Mutating a minibinder against a putative N-acetyltransferase

A phenylalanine in a loop, right beside an arginine, is the most distinctive residue of this site on a putative N-acetyltransferase from Sphaerotilaceae. Nearby strands and loops mix charged and hydrophobic side chains. All structures and binding outcomes here were computed, and none was measured.

Target sequence: MAAEPLRIDPLAPADVPAVRALLVAGLTERWGGYEPRFNPDIEALAQGFDGRLTLVARRGGTIVGTGALRPAGAGRFEIVRMSVASEHRRQGVGAQVLAALLDAARQRGAHELVLETTRSWQSAIEFYEQHGFRRTHDDGEDAWFVRELPAG

Starting binder: MLSPEKERAIEELRFDVERIVWEELRRLGLTRKNINRDEFVDEMTERLLRMAEDGLGREALKGLSPEEEEEFIRNAVITALSNRFNEKA

Predicted starting complex, target first:
Amino acid sequence: MAAEPLRIDPLAPADVPAVRALLVAGLTERWGGYEPRFNPDIEALAQGFDGRLTLVARRGGTIVGTGALRPAGAGRFEIVRMSVASEHRRQGVGAQVLAALLDAARQRGAHELVLETTRSWQSAIEFYEQHGFRRTHDDGEDAWFVRELPAG
Amino acid sequence: MLSPEKERAIEELRFDVERIVWEELRRLGLTRKNINRDEFVDEMTERLLRMAEDGLGREALKGLSPEEEEEFIRNAVITALSNRFNEKA
Repeated sequence: MAAEPLRIDPLAPADVPAVRALLVAGLTERWGGYEPRFNPDIEALAQGFDGRLTLVARRGGTIVGTGALRPAGAGRFEIVRMSVASEHRRQGVGAQVLAALLDAARQRGAHELVLETTRSWQSAIEFYEQHGFRRTHDDGEDAWFVRELPAG
Repeated sequence: MLSPEKERAIEELRFDVERIVWEELRRLGLTRKNINRDEFVDEMTERLLRMAEDGLGREALKGLSPEEEEEFIRNAVITALSNRFNEKA
């Protein structure tokens, strides 16, 4: 039997509990807890939030990753809420989610993609630099990155 | 129900709120570790509501009750704060 291919789709209502759980688990691991009132986008996954697009990566019936694209003004979009389940890392899930987010941004007419991640989080920094992002500046404990999307 | 023009106005207001919130965080030197989030949200919401009286977000807020307007602005402030401190790639 061939391995099940990875599929990337927009978030559907049935996906919400699993995607929420994935995001909450990642935040809990990183920050030691989760406060719903300060994460309104996660709490509003079912209703939609700020015009953002949430993508889910699944292998078979299992959601193994997610990432979102939010408008950031003036033809700019920000990648947020990237997460890959720990047992599915090193299988190209993050790269495929990122590729799908890039395609979605192009379809929406984006000129730039931006993102931030923690300055000390070496694996995330290396991942984004390997995928065409360049570091532009630091802001507190965070590093900001940009990838330009030429028209056409 | 919402026109494309209304949707764009709402998006623009959210970006304006985010810019104002992030500038104030930087001005005050507030970080994840030293911020009182509830106090900051209350103060910023009140300030932004006064700015809305002077025209900020007029198209986006048109048709909302005073309670709906405050909730919209408060949620926009909370979102801006989340984007600064918690919402990362």

Each mutant was made from, and compared with, the best design so far, called the template.

1. D38V/E43R changed two acidic residues in binder helix 2. Asp38 had formed a salt bridge with target Arg37, while Glu43 had no lasting contact. Following these mutations, the binder was predicted to bind far less tightly. It had no reliable bound pose. Losing the salt bridge may have mattered, but the two effects could not be separated.

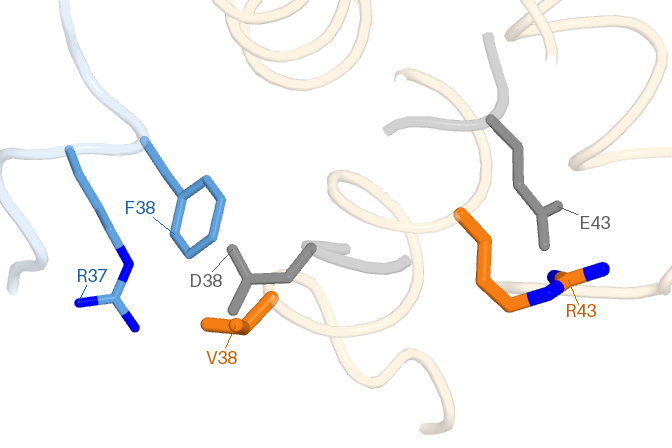
D38V/E43R near target Arg37 and Phe38, with old side chains in gray, new ones in orange and target residues in blue. Here and below, any dashes link polar atoms that lie close in one sampled model; some don't hold up in repeat predictions, and the text doesn't count them.

2. F85Y/E87R altered binder Phe85 in helix 3, which had no steady partner, and Glu87 in the C-terminal tail, which grazed target Val80 and Arg81. When the binder took on this pair, its modelled engagement was severely impaired. No new contacts could be assigned. A positive charge near target Arg81 may have been unfavorable, though the tyrosine could also have contributed.

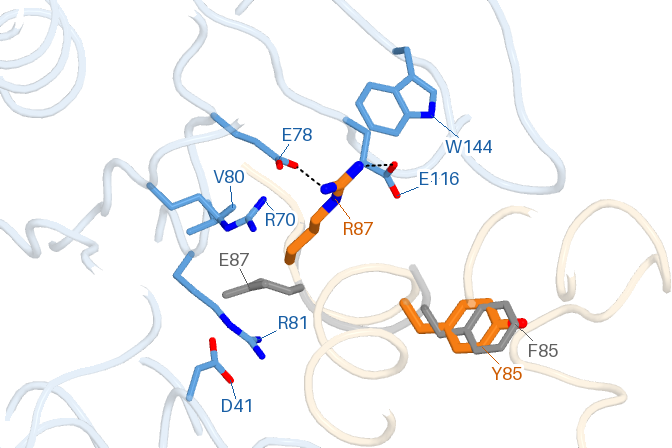
F85Y/E87R with target Asp41, Arg70, Val80 and Arg81.

3. E87W/A89Y put aromatic residues in the binder's tail. Glu87 had made only light contact, while Ala89 had nestled against target Ile79, Leu115 and Tyr128, its backbone hydrogen-bonded to Tyr128. With both mutations, the binder ranked far below the template in predicted binding. Its placement was uncertain, but crowding where the small alanine had fitted was one plausible cause.

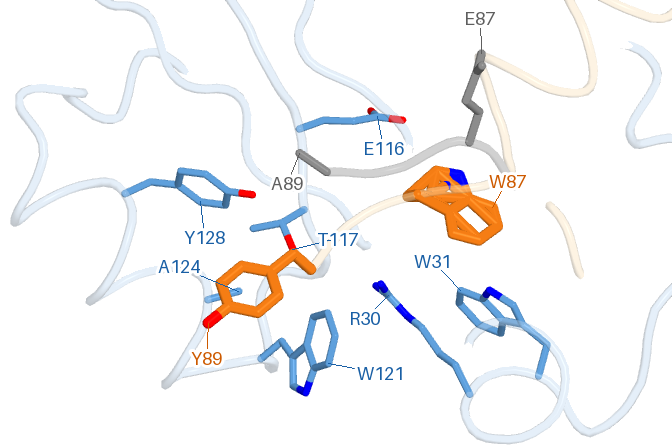
E87W/A89Y overlaid on the template's pose, near target Trp31, Glu116 and Tyr128.

4. D38N swapped the binder's helix 2 aspartate, the salt-bridge partner of target Arg37, for a similarly sized amide. Following this mutation, binding was predicted to be much weaker. No dependable pose emerged, suggesting that this template relied on the negative charge there.

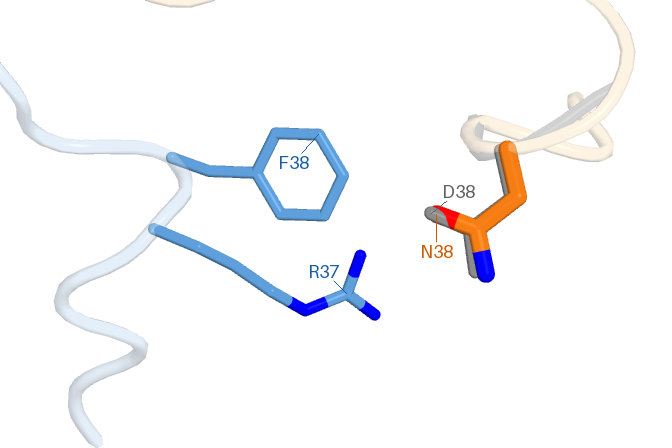
D38N overlaid on the template's pose, beside target Arg37 and Phe38.

5. R37M replaced the binder's own Arg37, in helix 2, which had rested against target Phe38. Once the binder took on methionine, its computed engagement was impaired. Methionine usually suits an aromatic neighbor, and with no trustworthy pose the contacts did not explain the loss.

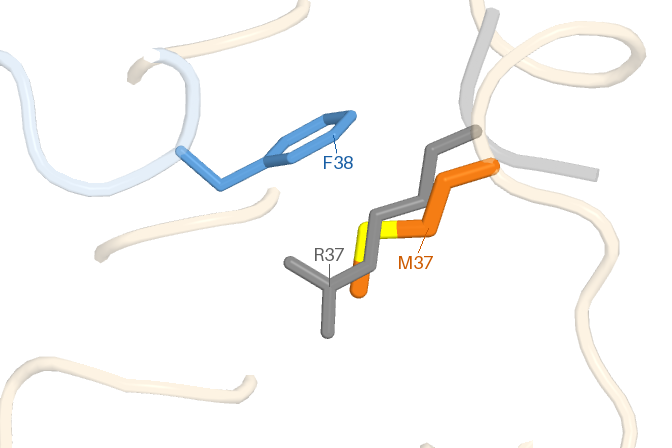
R37M beside target Phe38.

6. F15Y/E87D added a hydroxyl to binder Phe15 in helix 1, which had lain on target Pro71, Ala72 and Gly73, and shortened the lightly engaged Glu87. With this pair, the predicted rank fell far below the template's. The binding geometry was unresolved, and neither conservative-looking mutation could be blamed alone.

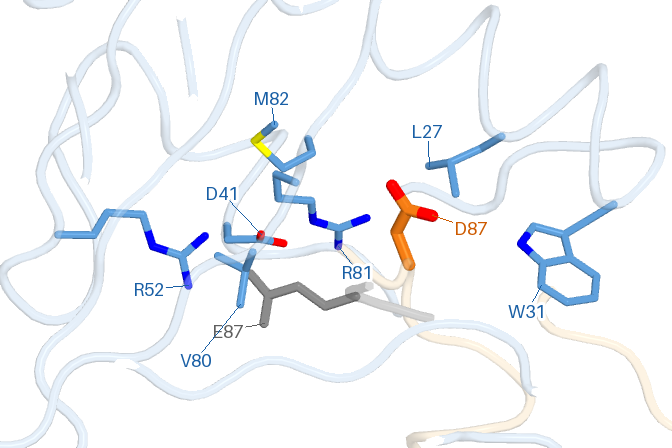
E87D with target Asp41, Arg52, Val80 and Arg81.

7. E87G removed the binder tail side chain that had brushed target Val80 and Arg81. Following this mutation, the binder was expected to bind less tightly. It could not be placed with confidence. Glycine may have loosened the tail, or the glutamate may have contributed more than its light contacts implied.

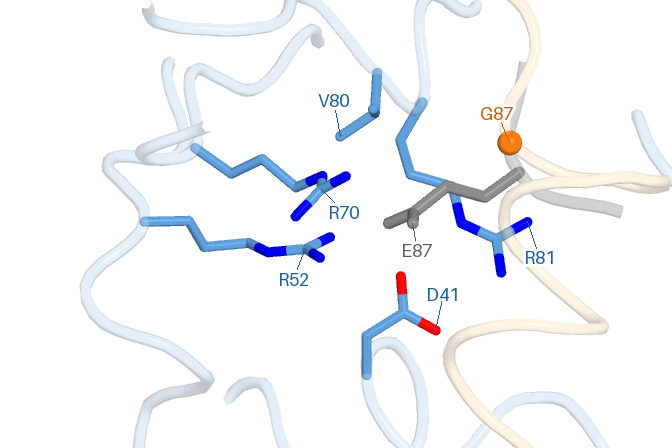
E87G with target Asp41, Arg52, Arg70, Val80 and Arg81.

8. K33Y changed a lysine in the loop between binder helices 1 and 2, which had paired with target Glu141. When the binder took on tyrosine, its predicted engagement was greatly impaired. No credible pose remained, possibly because a neutral ring could not replace the salt bridge.

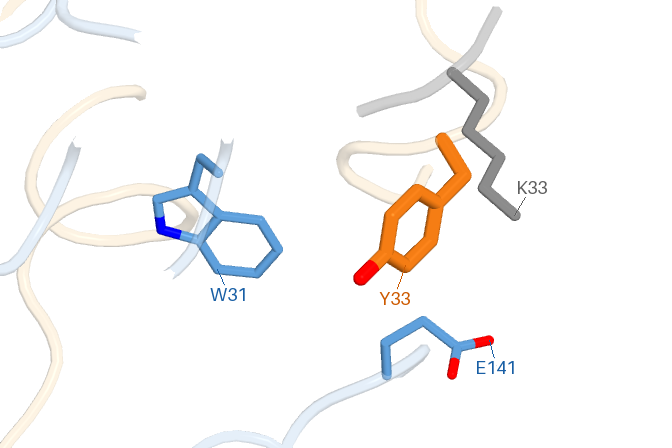
K33Y near target Trp31 and Glu141.

9. N83R lengthened binder Asn83 in helix 3, which had leaned on target Arg70. With N83R, the binder ranked above the template in predicted binding and replaced it. Arg83 still lay against Arg70 but also formed a salt bridge with target Glu78, which probably outweighed the repulsion. Elsewhere, binder Arg37 paired with target Glu35, binder Ile78 met target Arg37, and binder Arg74 came close to that same positive residue. Binder Phe15 left its patch on the target.

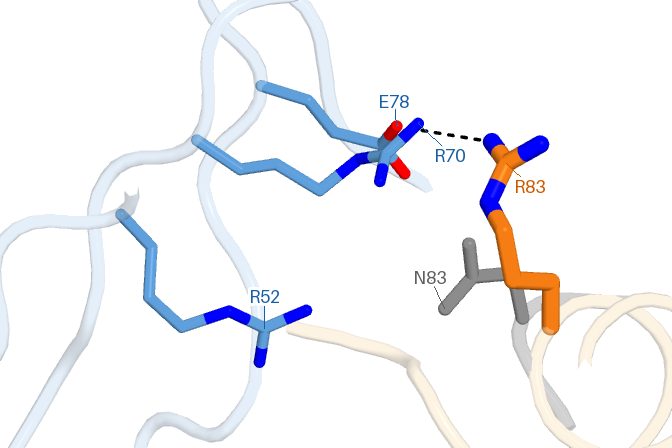
N83R with target Arg52, Arg70 and Glu78.

10. R37M was made on the N83R template, where binder Arg37 had contacted target Glu35 and Phe38. When the binder took on methionine here, its modelled engagement was enhanced, and the mutation was kept. Met37 stayed on Phe38 without the salt bridge, while binder Leu81 lost touch with that ring. A nonpolar side chain may have suited Phe38 better in the adjusted interface. Given mutant 5, the benefit apparently depended on N83R.

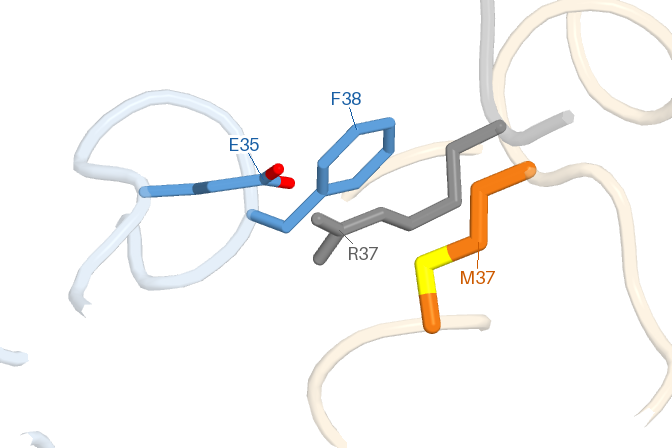
R37M with target Glu35 and Phe38.

11. R84N shortened binder Arg84 in helix 3, which had formed salt bridges with target Asp139 and Asp142 and a hydrogen bond to the Asp139 backbone. Following this mutation, the binder was predicted to bind about as tightly as the template, which stayed. Asn84 only skimmed Asp142, while binder Asn86 gained contact with target Asn39. Either that compensated, or the salt bridges were worth little overall.

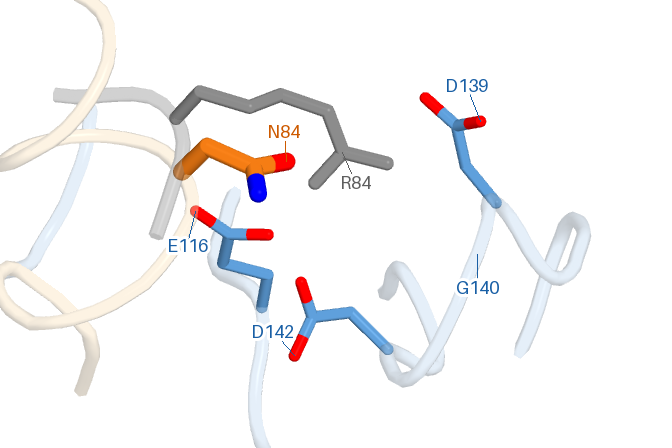
R84N with target Glu116, Asp139, Gly140 and Asp142.

12. M37Y/S82A changed binder Met37, which had touched target Phe38, and Ser82 in helix 3, which had hydrogen-bonded to the Phe38 backbone and sat against target Pro40. When the binder took on both, its computed engagement was sharply impaired. No reliable complex was obtained. The tyrosine's bulk, the missing serine hydroxyl or both could have been responsible.

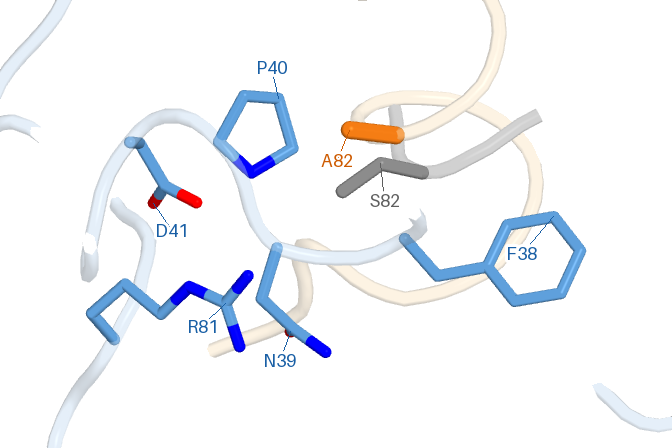
S82A with target Phe38, Asn39 and Pro40.

13. D38N/R74E altered two binder residues facing target Arg37: Asp38 had paired with it, while Arg74 in helix 3 had held a like charge nearby. With these mutations, the binder ranked above the template in predicted binding, and both were carried forward. Glu74 now made the salt bridge, and Asn38 hydrogen-bonded to that arginine and touched target Phe38. Binder Leu81 also regained Phe38. Turning repulsion into attraction plausibly made the charge at position 38 dispensable, unlike in mutant 4, although neither mutation was tested alone on this template.

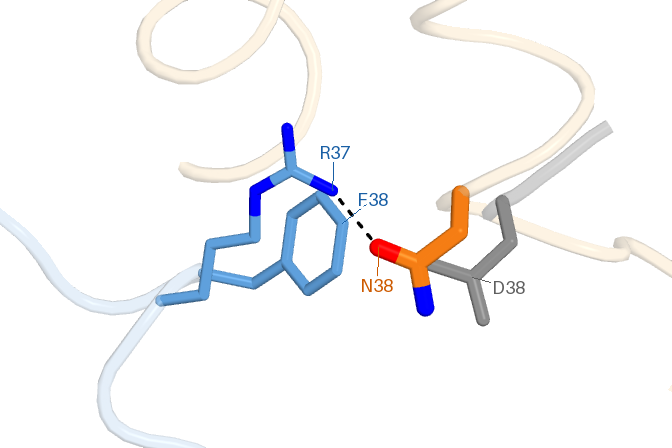
D38N beside target Arg37 and Phe38.

14. N86L replaced binder Asn86 in helix 3, which had hydrogen-bonded to the target Phe38 backbone, touched target Asn39 and bonded through its own backbone to target Arg81. Following this mutation, predicted binding was about as tight as before, and the template was retained. Leu86 kept the Arg81 bond and lay against Phe38, which binder Leu81 no longer contacted. New hydrophobic contact may have roughly offset the losses.

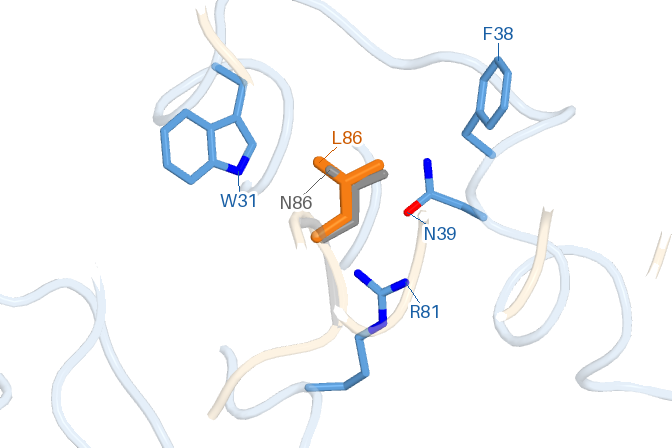
N86L with target Trp31, Phe38, Asn39 and Arg81.

15. R84K substituted lysine for the binder arginine that had engaged target Asp139 and Asp142. When the binder took on lysine, its modelled engagement was preserved, and the template stayed unchanged. Lys84 kept the salt bridges but not the hydrogen bond to the Asp139 backbone. Together with R84N, this suggested a tolerant position.

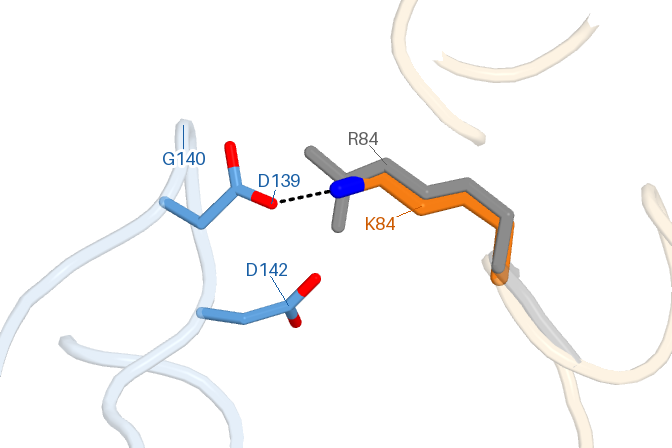
R84K with target Asp139, Gly140 and Asp142.

The best design carried R37M/D38N/R74E/N83R and was predicted to bind far better than the start, with a confidently modelled interface.

Final binder: MLSPEKERAIEELRFDVERIVWEELRRLGLTRKNINMNEFVDEMTERLLRMAEDGLGREALKGLSPEEEEEFIENAVITALSRRFNEKA

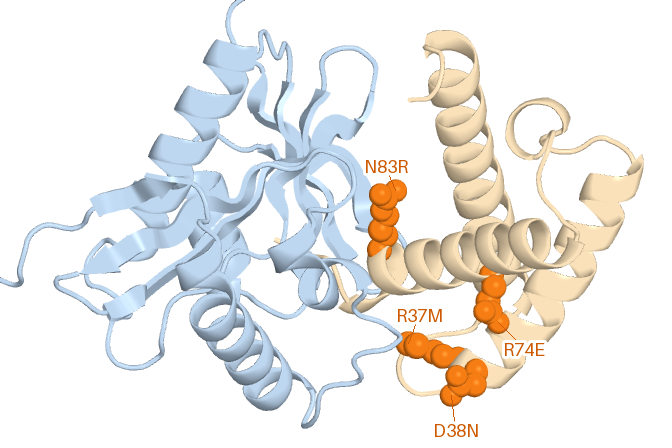
The final complex, with the target in pale blue, the binder in pale orange and side chains that differ from the start as orange spheres.

The predictions favored a binder that surrounded the target's Arg37 to Pro40 loop with helices 2 and 3. Nonpolar binder residues Met37, Val41, Ile78 and Leu81 covered target Phe38, while Ser82 and Asn86 hydrogen-bonded to its backbone. Target Arg37 appeared to need an acidic partner, best supplied by binder Glu74 alongside Asn38. Arginine was favored at binder position 83, although its salt bridge to target Glu78 was absent from the final model, and methionine at 37 helped only once that arginine was present.

The predictions also favored leaving the binder's tail intact. In the final model, Glu87 paired with target Arg52, Lys88 bonded to the target Arg81 backbone and paired with target Asp142, and the small Ala89 fitted against target Ile79, Leu115 and Tyr128. Binder position 84 accepted lysine or asparagine, and position 86 accepted leucine. The predictions argued against leaving target Arg37 without an acid, or placing tyrosine at binder position 33 or glycine at 87. Bulky tail residues and M37Y/S82A were also disfavored, though that evidence came only from paired mutations.